# A Helical Binder for the Tryptophan Face of a DUF2255 Protein

A tryptophan presents its broad indole ring from a helix of the target, a DUF2255 family protein from unclassified Chloroflexota. Hydrophobic residues lie to one side of it and acidic residues to the other.

Target sequence: MPTPESDAFPHLLVTRMDVAKEVDIETKSPDGKVHRVTIWIVVVEGAPYVRSVRGTRGRWYREITARKEGALHVGSRKVPVRPTKVRAPELIDEVSAALWRKYPKSSSLFSMLRYVTLDTTLRLDPA

Starting 79-residue minibinder: MDREFERMLERFDERIRAAGLSRERRRLYRELKREAIRLAERTGDYELVRRLARIGFWLVIKDGDDEVIERFLRWIRRR

Folding the sequences together gives this model.
């Protein structure tokens, strides 16, 4: 049985994620407190990917991976998302290339590439 | 030269050889490798430069536009 309409985001929404300079990610702690932080986002082969600049110690990363759900704020839209850890080295490299392509002049690019961030690469899908 | 950096270059040398790339793509790979080595030796930051080089090498393999690869080459030369 194929997974129905939740397999992929609508193409227009993916385009908005791709063109947006940044988005906010919304996560929830175990006690129910909601946290919202601005992050980078890139699109690779039609799907959005994110990384934690603080690595595995980043609060949004810990919360979204523990709960297996969160939301993106893309413009005025709140978009429910489900994270999947990217483990394939080739896909991690593709995300790194996308980050360079989108943010080549930002001083934060090097931090995103060197701090224990590569292992925090997540694919986001509709929740 | 740093051992992990050398292993990365060896792995990509093999991948480039096996990929059946155009003469232009193979030339771009050699130039990127040269610039990565120079940057790594100049800065001593083999971990960062390894990660930068992988971006360029992956662009060469992944069939991006040659212009994008040349833009990356110009970008890394300025580092």
């Amino acid at each position: 049985m194929p997974t129905p309409e939740s397999d992929a985001f609508p193409h227009l929404l993916v385009t908005r994620m791709d063109v947006a300079k940044e988005v906010d990610i919304e996560t929830k702690s175990p006690d129910g407190k909601v946290h919202r932080v601005t992050i980078w986002i890139v699109v690779v082969e039609g799907a959005p990917y994110v990384r934690s600049v603080r690595g595995t110690r980043g609060r949004w990363y810990r919360e979204i991976t523990a709960r297996k759900e969160g939301a993106l704020h893309v413009g005025s839209r709140k978009v429910p998302v489900r994270p999947t850890k990217v483990r394939a080295p080739e896909l991690i490299d593709e995300v790194s290339a996308a980050l360079w392509r989108k943010y080549p002049k930002s001083s934060s690019l090097f931090s995103m590439l060197r701090y224990v961030t590569l292992d925090t690469t997540l694919r986001l899908d509709p929740a | 030269m740093d051992r992990e950096f050398e292993r990365m270059l060896e792995r990509f040398d093999e991948r480039i050889r096996a990929a059946g790339l155009s003469r232009e793509r193979r030339r771009l790979y050699r130039e990127l490798k040269r610039e990565a080595i120079r940057l790594a030796e100049r800065t001593g930051d083999y971990e960062l430069v390894r990660r930068l080089a992988r971006i360029g090498f992956w662009l060469v393999i992944k069939d991006g536009d040659d212009e994008v690869i040349e833009r990356f080459l110009r970008w890394i030369r300025r580092r």

All structures and outcomes here came from computation, and none was measured in an assay.

In the starting model, binder Leu59, Val68, Phe72 and Trp75 surrounded target Trp100, while binder Leu48, Leu52, Trp75 and Arg79 met target Phe110. Binder Arg15, Arg54 and Lys62 formed salt bridges with target Glu90, Asp93 and Glu94, respectively. Each variant added one binder mutation to the best design so far and was compared with it. Only mutations predicted to improve binding were carried forward.

## The rim of target Trp100

The takeaway for R71K, in helix 4, was that predicted binding held steady. Binder Arg71 had only grazed target Trp100 and Arg101, whereas the lysine lay against Trp100. Elsewhere, binder Lys62 lost its salt bridge to target Glu94. Both side chains offer a flexible stem and a positive tip, which probably made them interchangeable here.

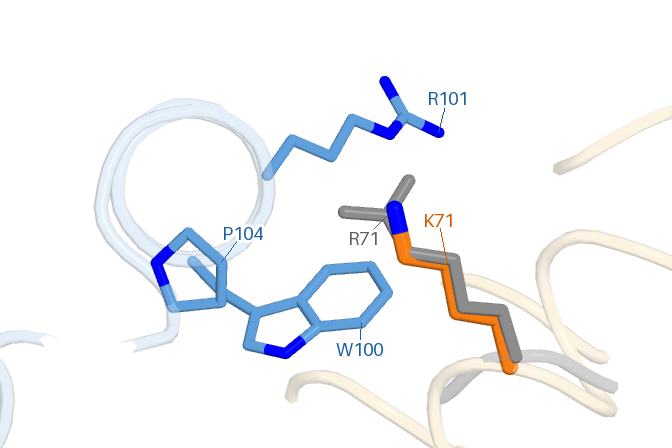
R71K near target Trp100, Arg101 and Pro104, with the old side chain in gray, the new one in orange and target residues in blue. The close-ups each come from a single predicted structure, whose polar contacts are dashed; the text counts only contacts that most of the models share.

## Helices 1 and 3 and the acidic patch

As far as predicted binding went, W58S was severely detrimental. From helix 3, binder Trp58 had covered target Glu90, Asp93 and Glu94 and hydrogen-bonded to the Glu90 backbone. With serine, the complex could not be modelled reliably. Even acidic residues have nonpolar stems, and serine was probably too small to cover them.

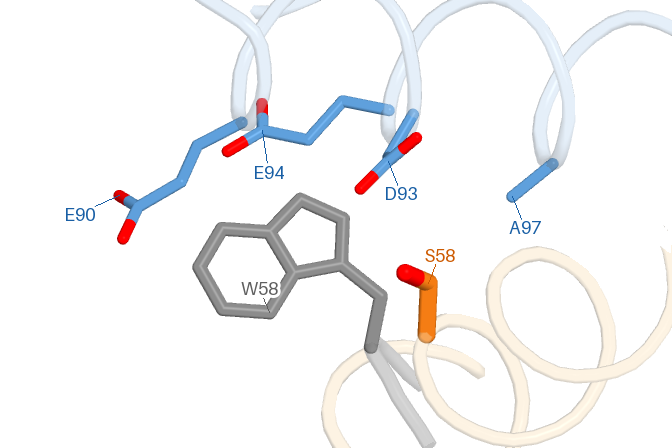
W58S beside target Glu90, Asp93, Glu94 and Ala97.

The prediction for E14R on the target was a large impairment. Binder Glu14, in helix 1, had made no consistent contact with the target, yet the variant had no dependable placement. The charge reversal may have disturbed the arginine-rich binder itself, but the contacts offered no explanation.

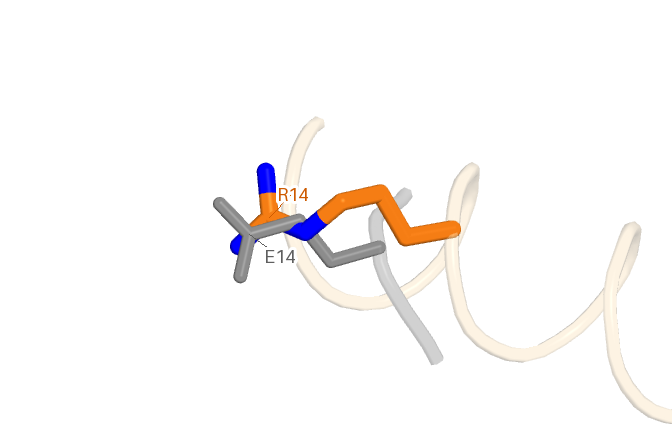
E14R, with no target residue close enough to be drawn.

Predicted affinity following L48E turned out lower. Binder Leu48, early in helix 3, had rested against target Phe110 and Arg114, but the glutamate kept no lasting contact. Binder Leu52 also lost Phe110, and binder Asp45 lost its salt bridge to Arg114, although new contacts formed farther along the helix. A carboxylate is costly to bury against an aromatic ring, which likely loosened this end of the interface.

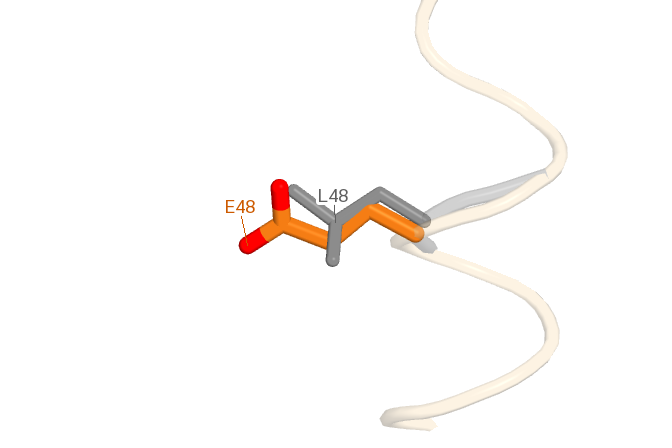
L48E, with the old binder laid onto the new pose and no target residue near enough to draw.

For R54Y, also in helix 3, the takeaway was that modelled binding deteriorated. Tyrosine still touched target Asp93 but could not replace the salt bridge made by binder Arg54. The bridge from binder Lys62 to target Glu94 disappeared as well. Contact with this aspartate was apparently worth less without a complementary charge.

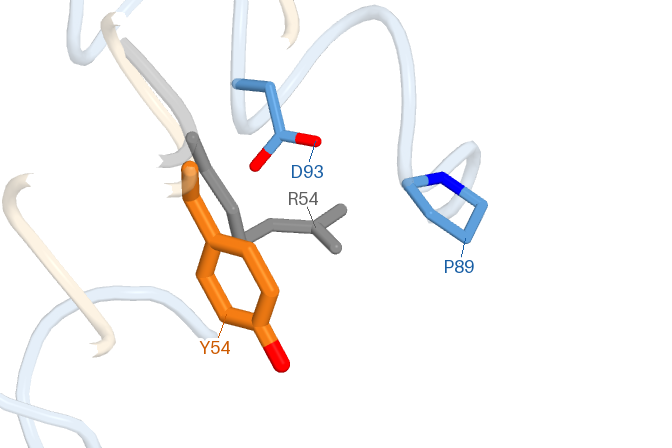
R54Y beside target Pro89 and Asp93.

Where predicted binding was concerned, R54M was strongly detrimental. Methionine is long and flexible like arginine, but it has no charge to offer target Asp93, and the model found no convincing arrangement of the complex. Together, the tyrosine and methionine results suggested that binder position 54 needed its positive charge.

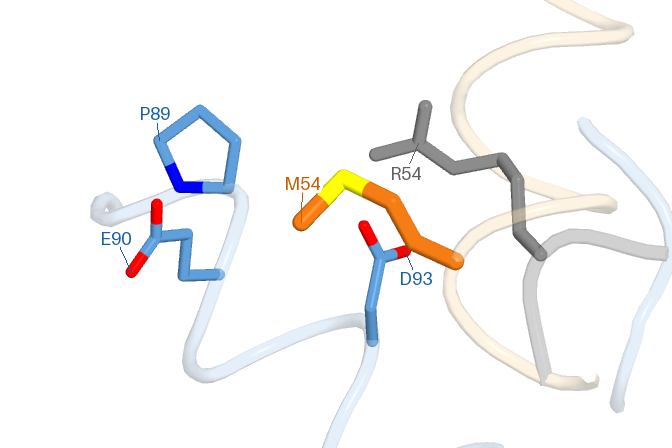
R54M near target Pro89, Glu90 and Asp93.

K62L, late in helix 3, amounted to a probable large impairment in the prediction. Binder Lys62 had paired with target Glu94, and with leucine the docking became uncertain. A positive charge may suit this acidic neighborhood in general. The particular salt bridge was unlikely to be the whole reason, since R71K had lost it without penalty.

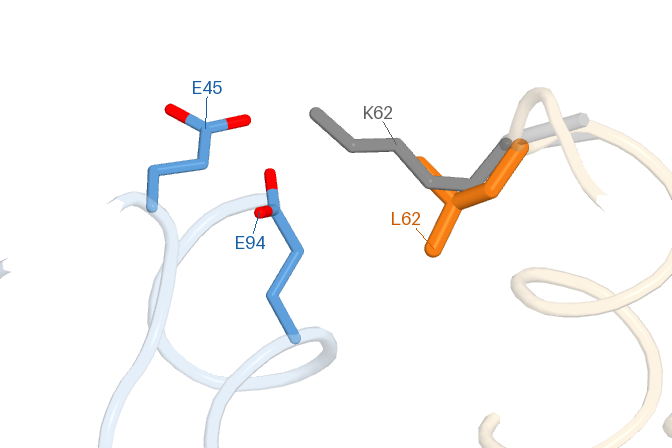
K62L near target Glu45 and Glu94, with the variant laid onto the earlier design's pose.

Computed affinity following R51D turned out far lower. From helix 3, binder Arg51 had lain along target Leu113, Arg114 and Leu118 and hydrogen-bonded to the backbones of Leu113 and Arg114. The aspartate variant could not be placed with confidence. Aspartate lacks both the long stem and the hydrogen-bond donors of arginine, and either loss could have mattered.

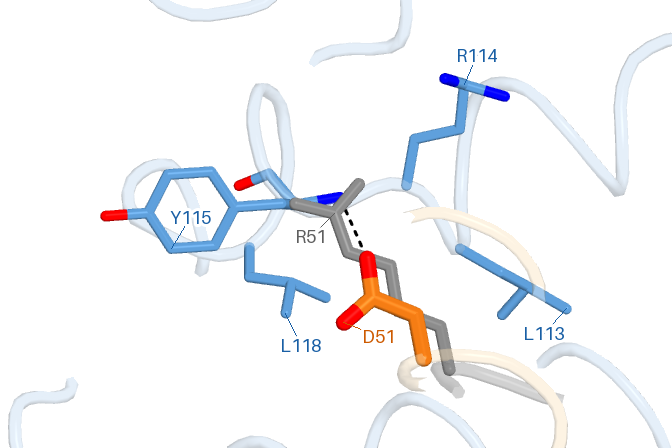
R51D beside target Leu113, Arg114, Tyr115 and Leu118.

The takeaway for W58Y was that predicted binding declined. No trustworthy model of the complex emerged to show whether tyrosine could assume the contacts of binder Trp58 with target Glu90, Asp93 and Glu94. An aromatic ring alone was evidently insufficient, perhaps because tyrosine's shape or polar tip fitted poorly.

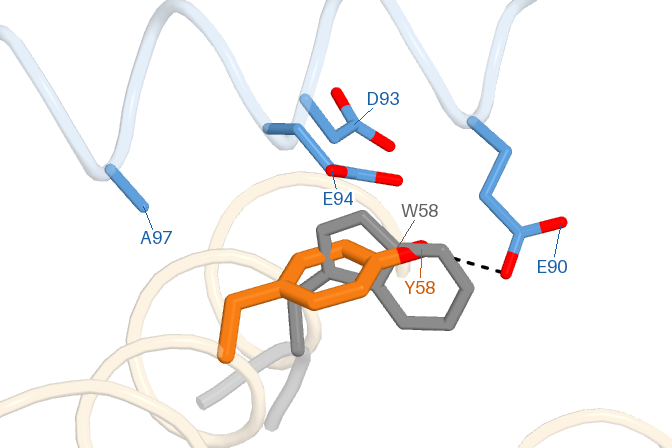
W58Y beside target Glu90, Asp93, Glu94 and Ala97.

## The loop between helices 3 and 4

As far as modelled binding went, D63A was beneficial. Neither aspartate nor alanine at this loop position touched the target consistently. Nearby, binder Trp58 gained contact with target Ala97 and gave up Glu90, binder Val68 reached target Arg101, and binder Lys62 lost its bridge to target Glu94. Removing a negative charge may have eased the approach to an acidic surface, or the loop may have settled differently; the contacts did not establish the cause. The D63A variant became the best design so far.

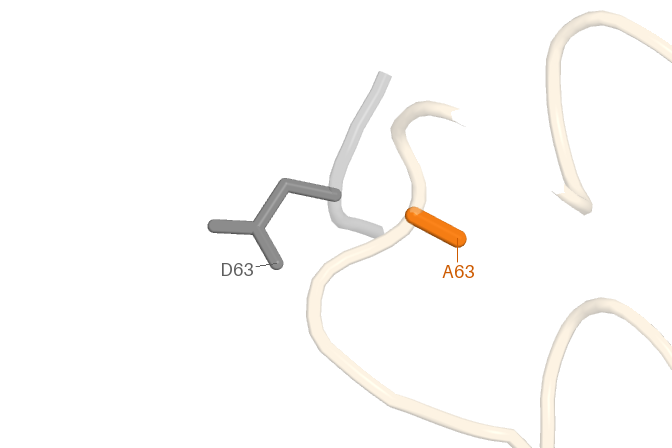
D63A, with no target residue within drawing range.

## Helix 4 and the aromatic patch

On the target, W75F was predicted to be a major impairment. Binder Trp75 had spanned target Trp100, Leu109 and Phe110 and hydrogen-bonded to the Pro104 backbone. Phenylalanine retained Trp100 and Phe110 but lost Leu109 and the hydrogen bond. The binder shifted, separating its Asp45 from target Arg114 and its Leu48 from Phe110. The smaller ring, with no hydrogen-bond donor, seemed a poorer anchor.

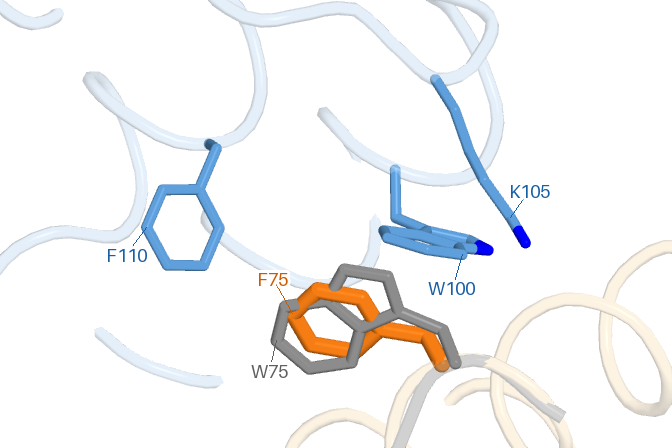
W75F near target Trp100, Lys105 and Phe110, with the old binder laid onto the new pose.

Predicted affinity following W75Y turned out essentially unchanged, and Trp75 was retained. Tyrosine also lost target Leu109 and the Pro104 hydrogen bond, but it reached Leu113 in addition to Trp100 and Phe110. The binder again moved, giving up the same Asp45 and Leu48 contacts while gaining others at target Glu90 and Asp93. The hydrogen bond was therefore not indispensable in this design, and tyrosine's extra reach may have compensated.

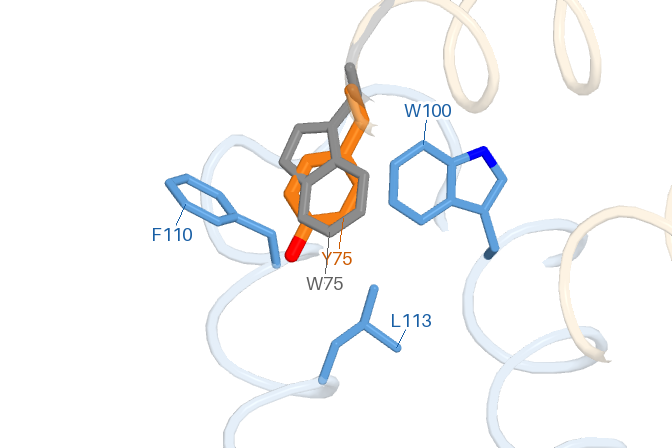
W75Y beside target Trp100, Phe110 and Leu113, with the old binder laid onto the new pose.

## Helix 1 and the interface it borders

For F12K, the takeaway was that computed binding deteriorated sharply. Binder Phe12, in helix 1, had no regular contact with the target, yet the lysine variant could not be docked reliably. The phenylalanine may have supported the binder's hydrophobic core, where a charge would be disruptive.

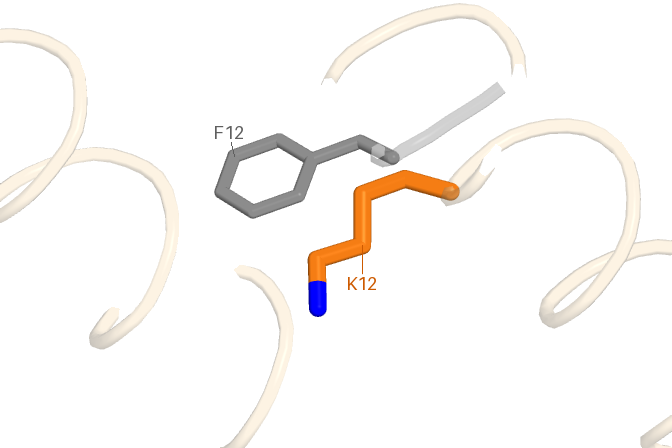
F12K, with no target residue close enough to show.

As far as predicted binding went, W58S was detrimental in the D63A background too. Here binder Trp58 had lain against target Glu94 and Ala97, whereas serine only brushed Asp93 and Glu94. Binder Lys62 regained its bridge to Glu94, but binder Arg51 lost target Leu113. The restored ion pair apparently could not make up for the missing nonpolar bulk.

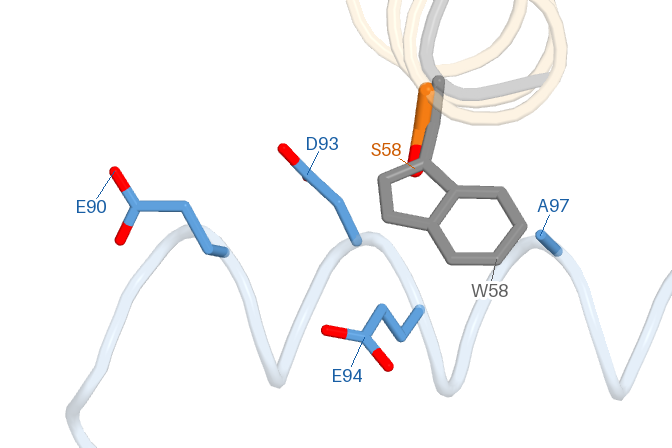
W58S in the D63A background, near target Glu90, Asp93, Glu94 and Ala97.

The forecast for R15K on the target was a large impairment. From helix 1, binder Arg15 had formed a salt bridge with target Glu90, and with lysine no credible binding mode was found. Because the charge was conserved, the difference may have lain in arginine's longer reach or its broader set of hydrogen bonds, whether to the target or within the binder.

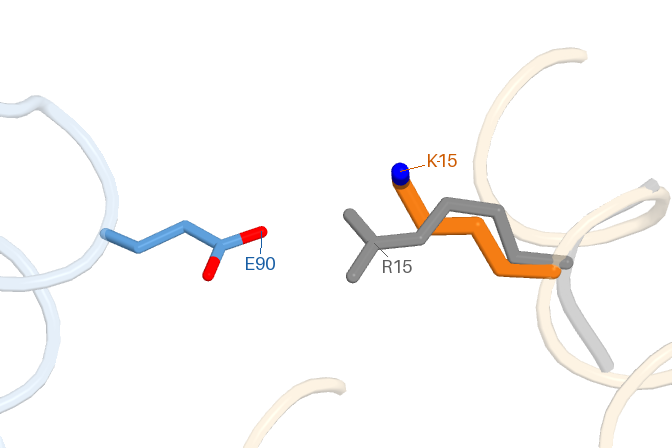
R15K near target Glu90, with the variant laid onto the earlier design's pose.

## Side chains along target Asp93 to Phe110

Modelled affinity following R71K, now combined with D63A, turned out about the same. Both arginine and lysine leaned on target Trp100. The arginine had also sat close to the like charge of target Arg101, while the lysine variant lost the contact between binder Arg51 and target Leu113. Neither difference produced a net effect, and Arg71 stayed.

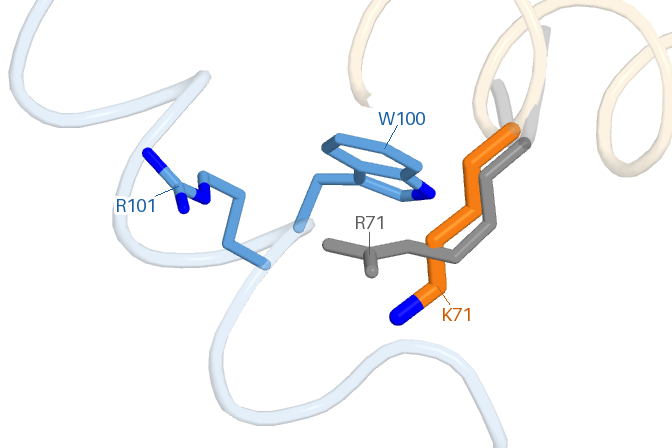
R71K in the D63A background, beside target Trp100 and Arg101.

The takeaway for W58L was that predicted binding improved. Binder Trp58 had contacted target Glu94 and Ala97; leucine settled against Asp93 and Glu94, and binder Lys62 recovered its bridge to Glu94. Leucine favors helices and probably supplied the nonpolar cover that serine lacked, in a more compact shape than either aromatic residue. This variant, carrying D63A and W58L, became the best design so far.

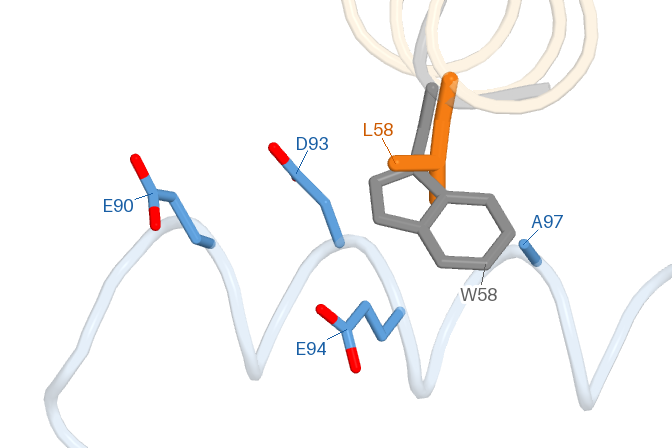
W58L beside target Glu90, Asp93, Glu94 and Ala97.

Where expected binding was concerned, W75Y was detrimental in the presence of Leu58. As before, tyrosine touched target Trp100, Phe110 and Leu113, lost Leu109 and the Pro104 hydrogen bond, and shifted the binder. Binder Asp45 and Leu48 again lost target Arg114 and Phe110, and this time binder Glu47 also lost a hydrogen bond to the target Tyr115 backbone. The shift may have cost more in this design, showing that a mutation tolerated in one background need not be tolerated in another.

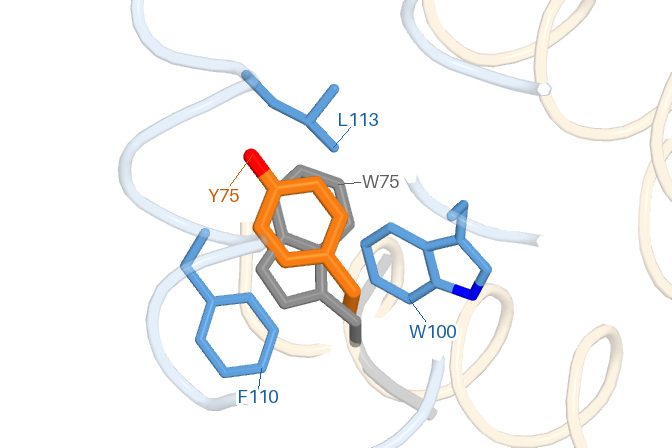
W75Y in the design carrying Leu58, near target Trp100, Phe110 and Leu113, with the old binder laid onto the new pose.

## The whole interface

The best design overall carried W58L and D63A. It was predicted to bind far better than the starting design, and its interface was modelled with confidence.

Final sequence: MDREFERMLERFDERIRAAGLSRERRRLYRELKREAIRLAERTGDYELVRRLARIGFLLVIKAGDDEVIERFLRWIRRR

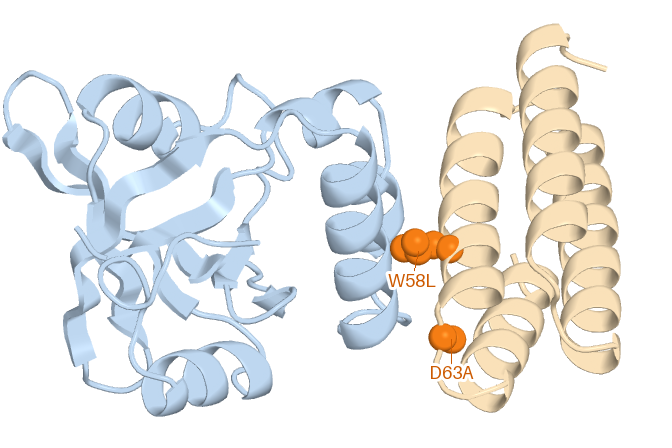
The final complex, with the target in pale blue, the binder in pale orange and the side chains that differ from the start as orange spheres.

The predictions favored a hydrophobic center over target Trp100 and Phe110. Tryptophan at binder position 75 spanned both most dependably, and leucine suited position 48 better than glutamate. Binder Leu52, Ile55, Leu59, Val68 and Phe72 completed this surface, although they were not varied. Position 71, at the rim, accepted arginine or lysine.

Along the target's acidic patch, the models favored a compact nonpolar leucine at binder position 58, flanked by Arg54 facing target Asp93 and Lys62 facing target Glu94. At the opposite end, they favored the long Arg51 beside target Leu118, with binder Asp45 and Glu47 pairing with target Arg114. Alanine was preferred to aspartate at binder position 63.

The predictions argued against acidic residues at binder positions 48 and 51, uncharged ones at 54 and 62, serine or tyrosine at 58, and smaller rings at 75, especially phenylalanine. They also favored leaving binder Phe12, Glu14 and Arg15 in place, even though none contacted the target steadily in the final model.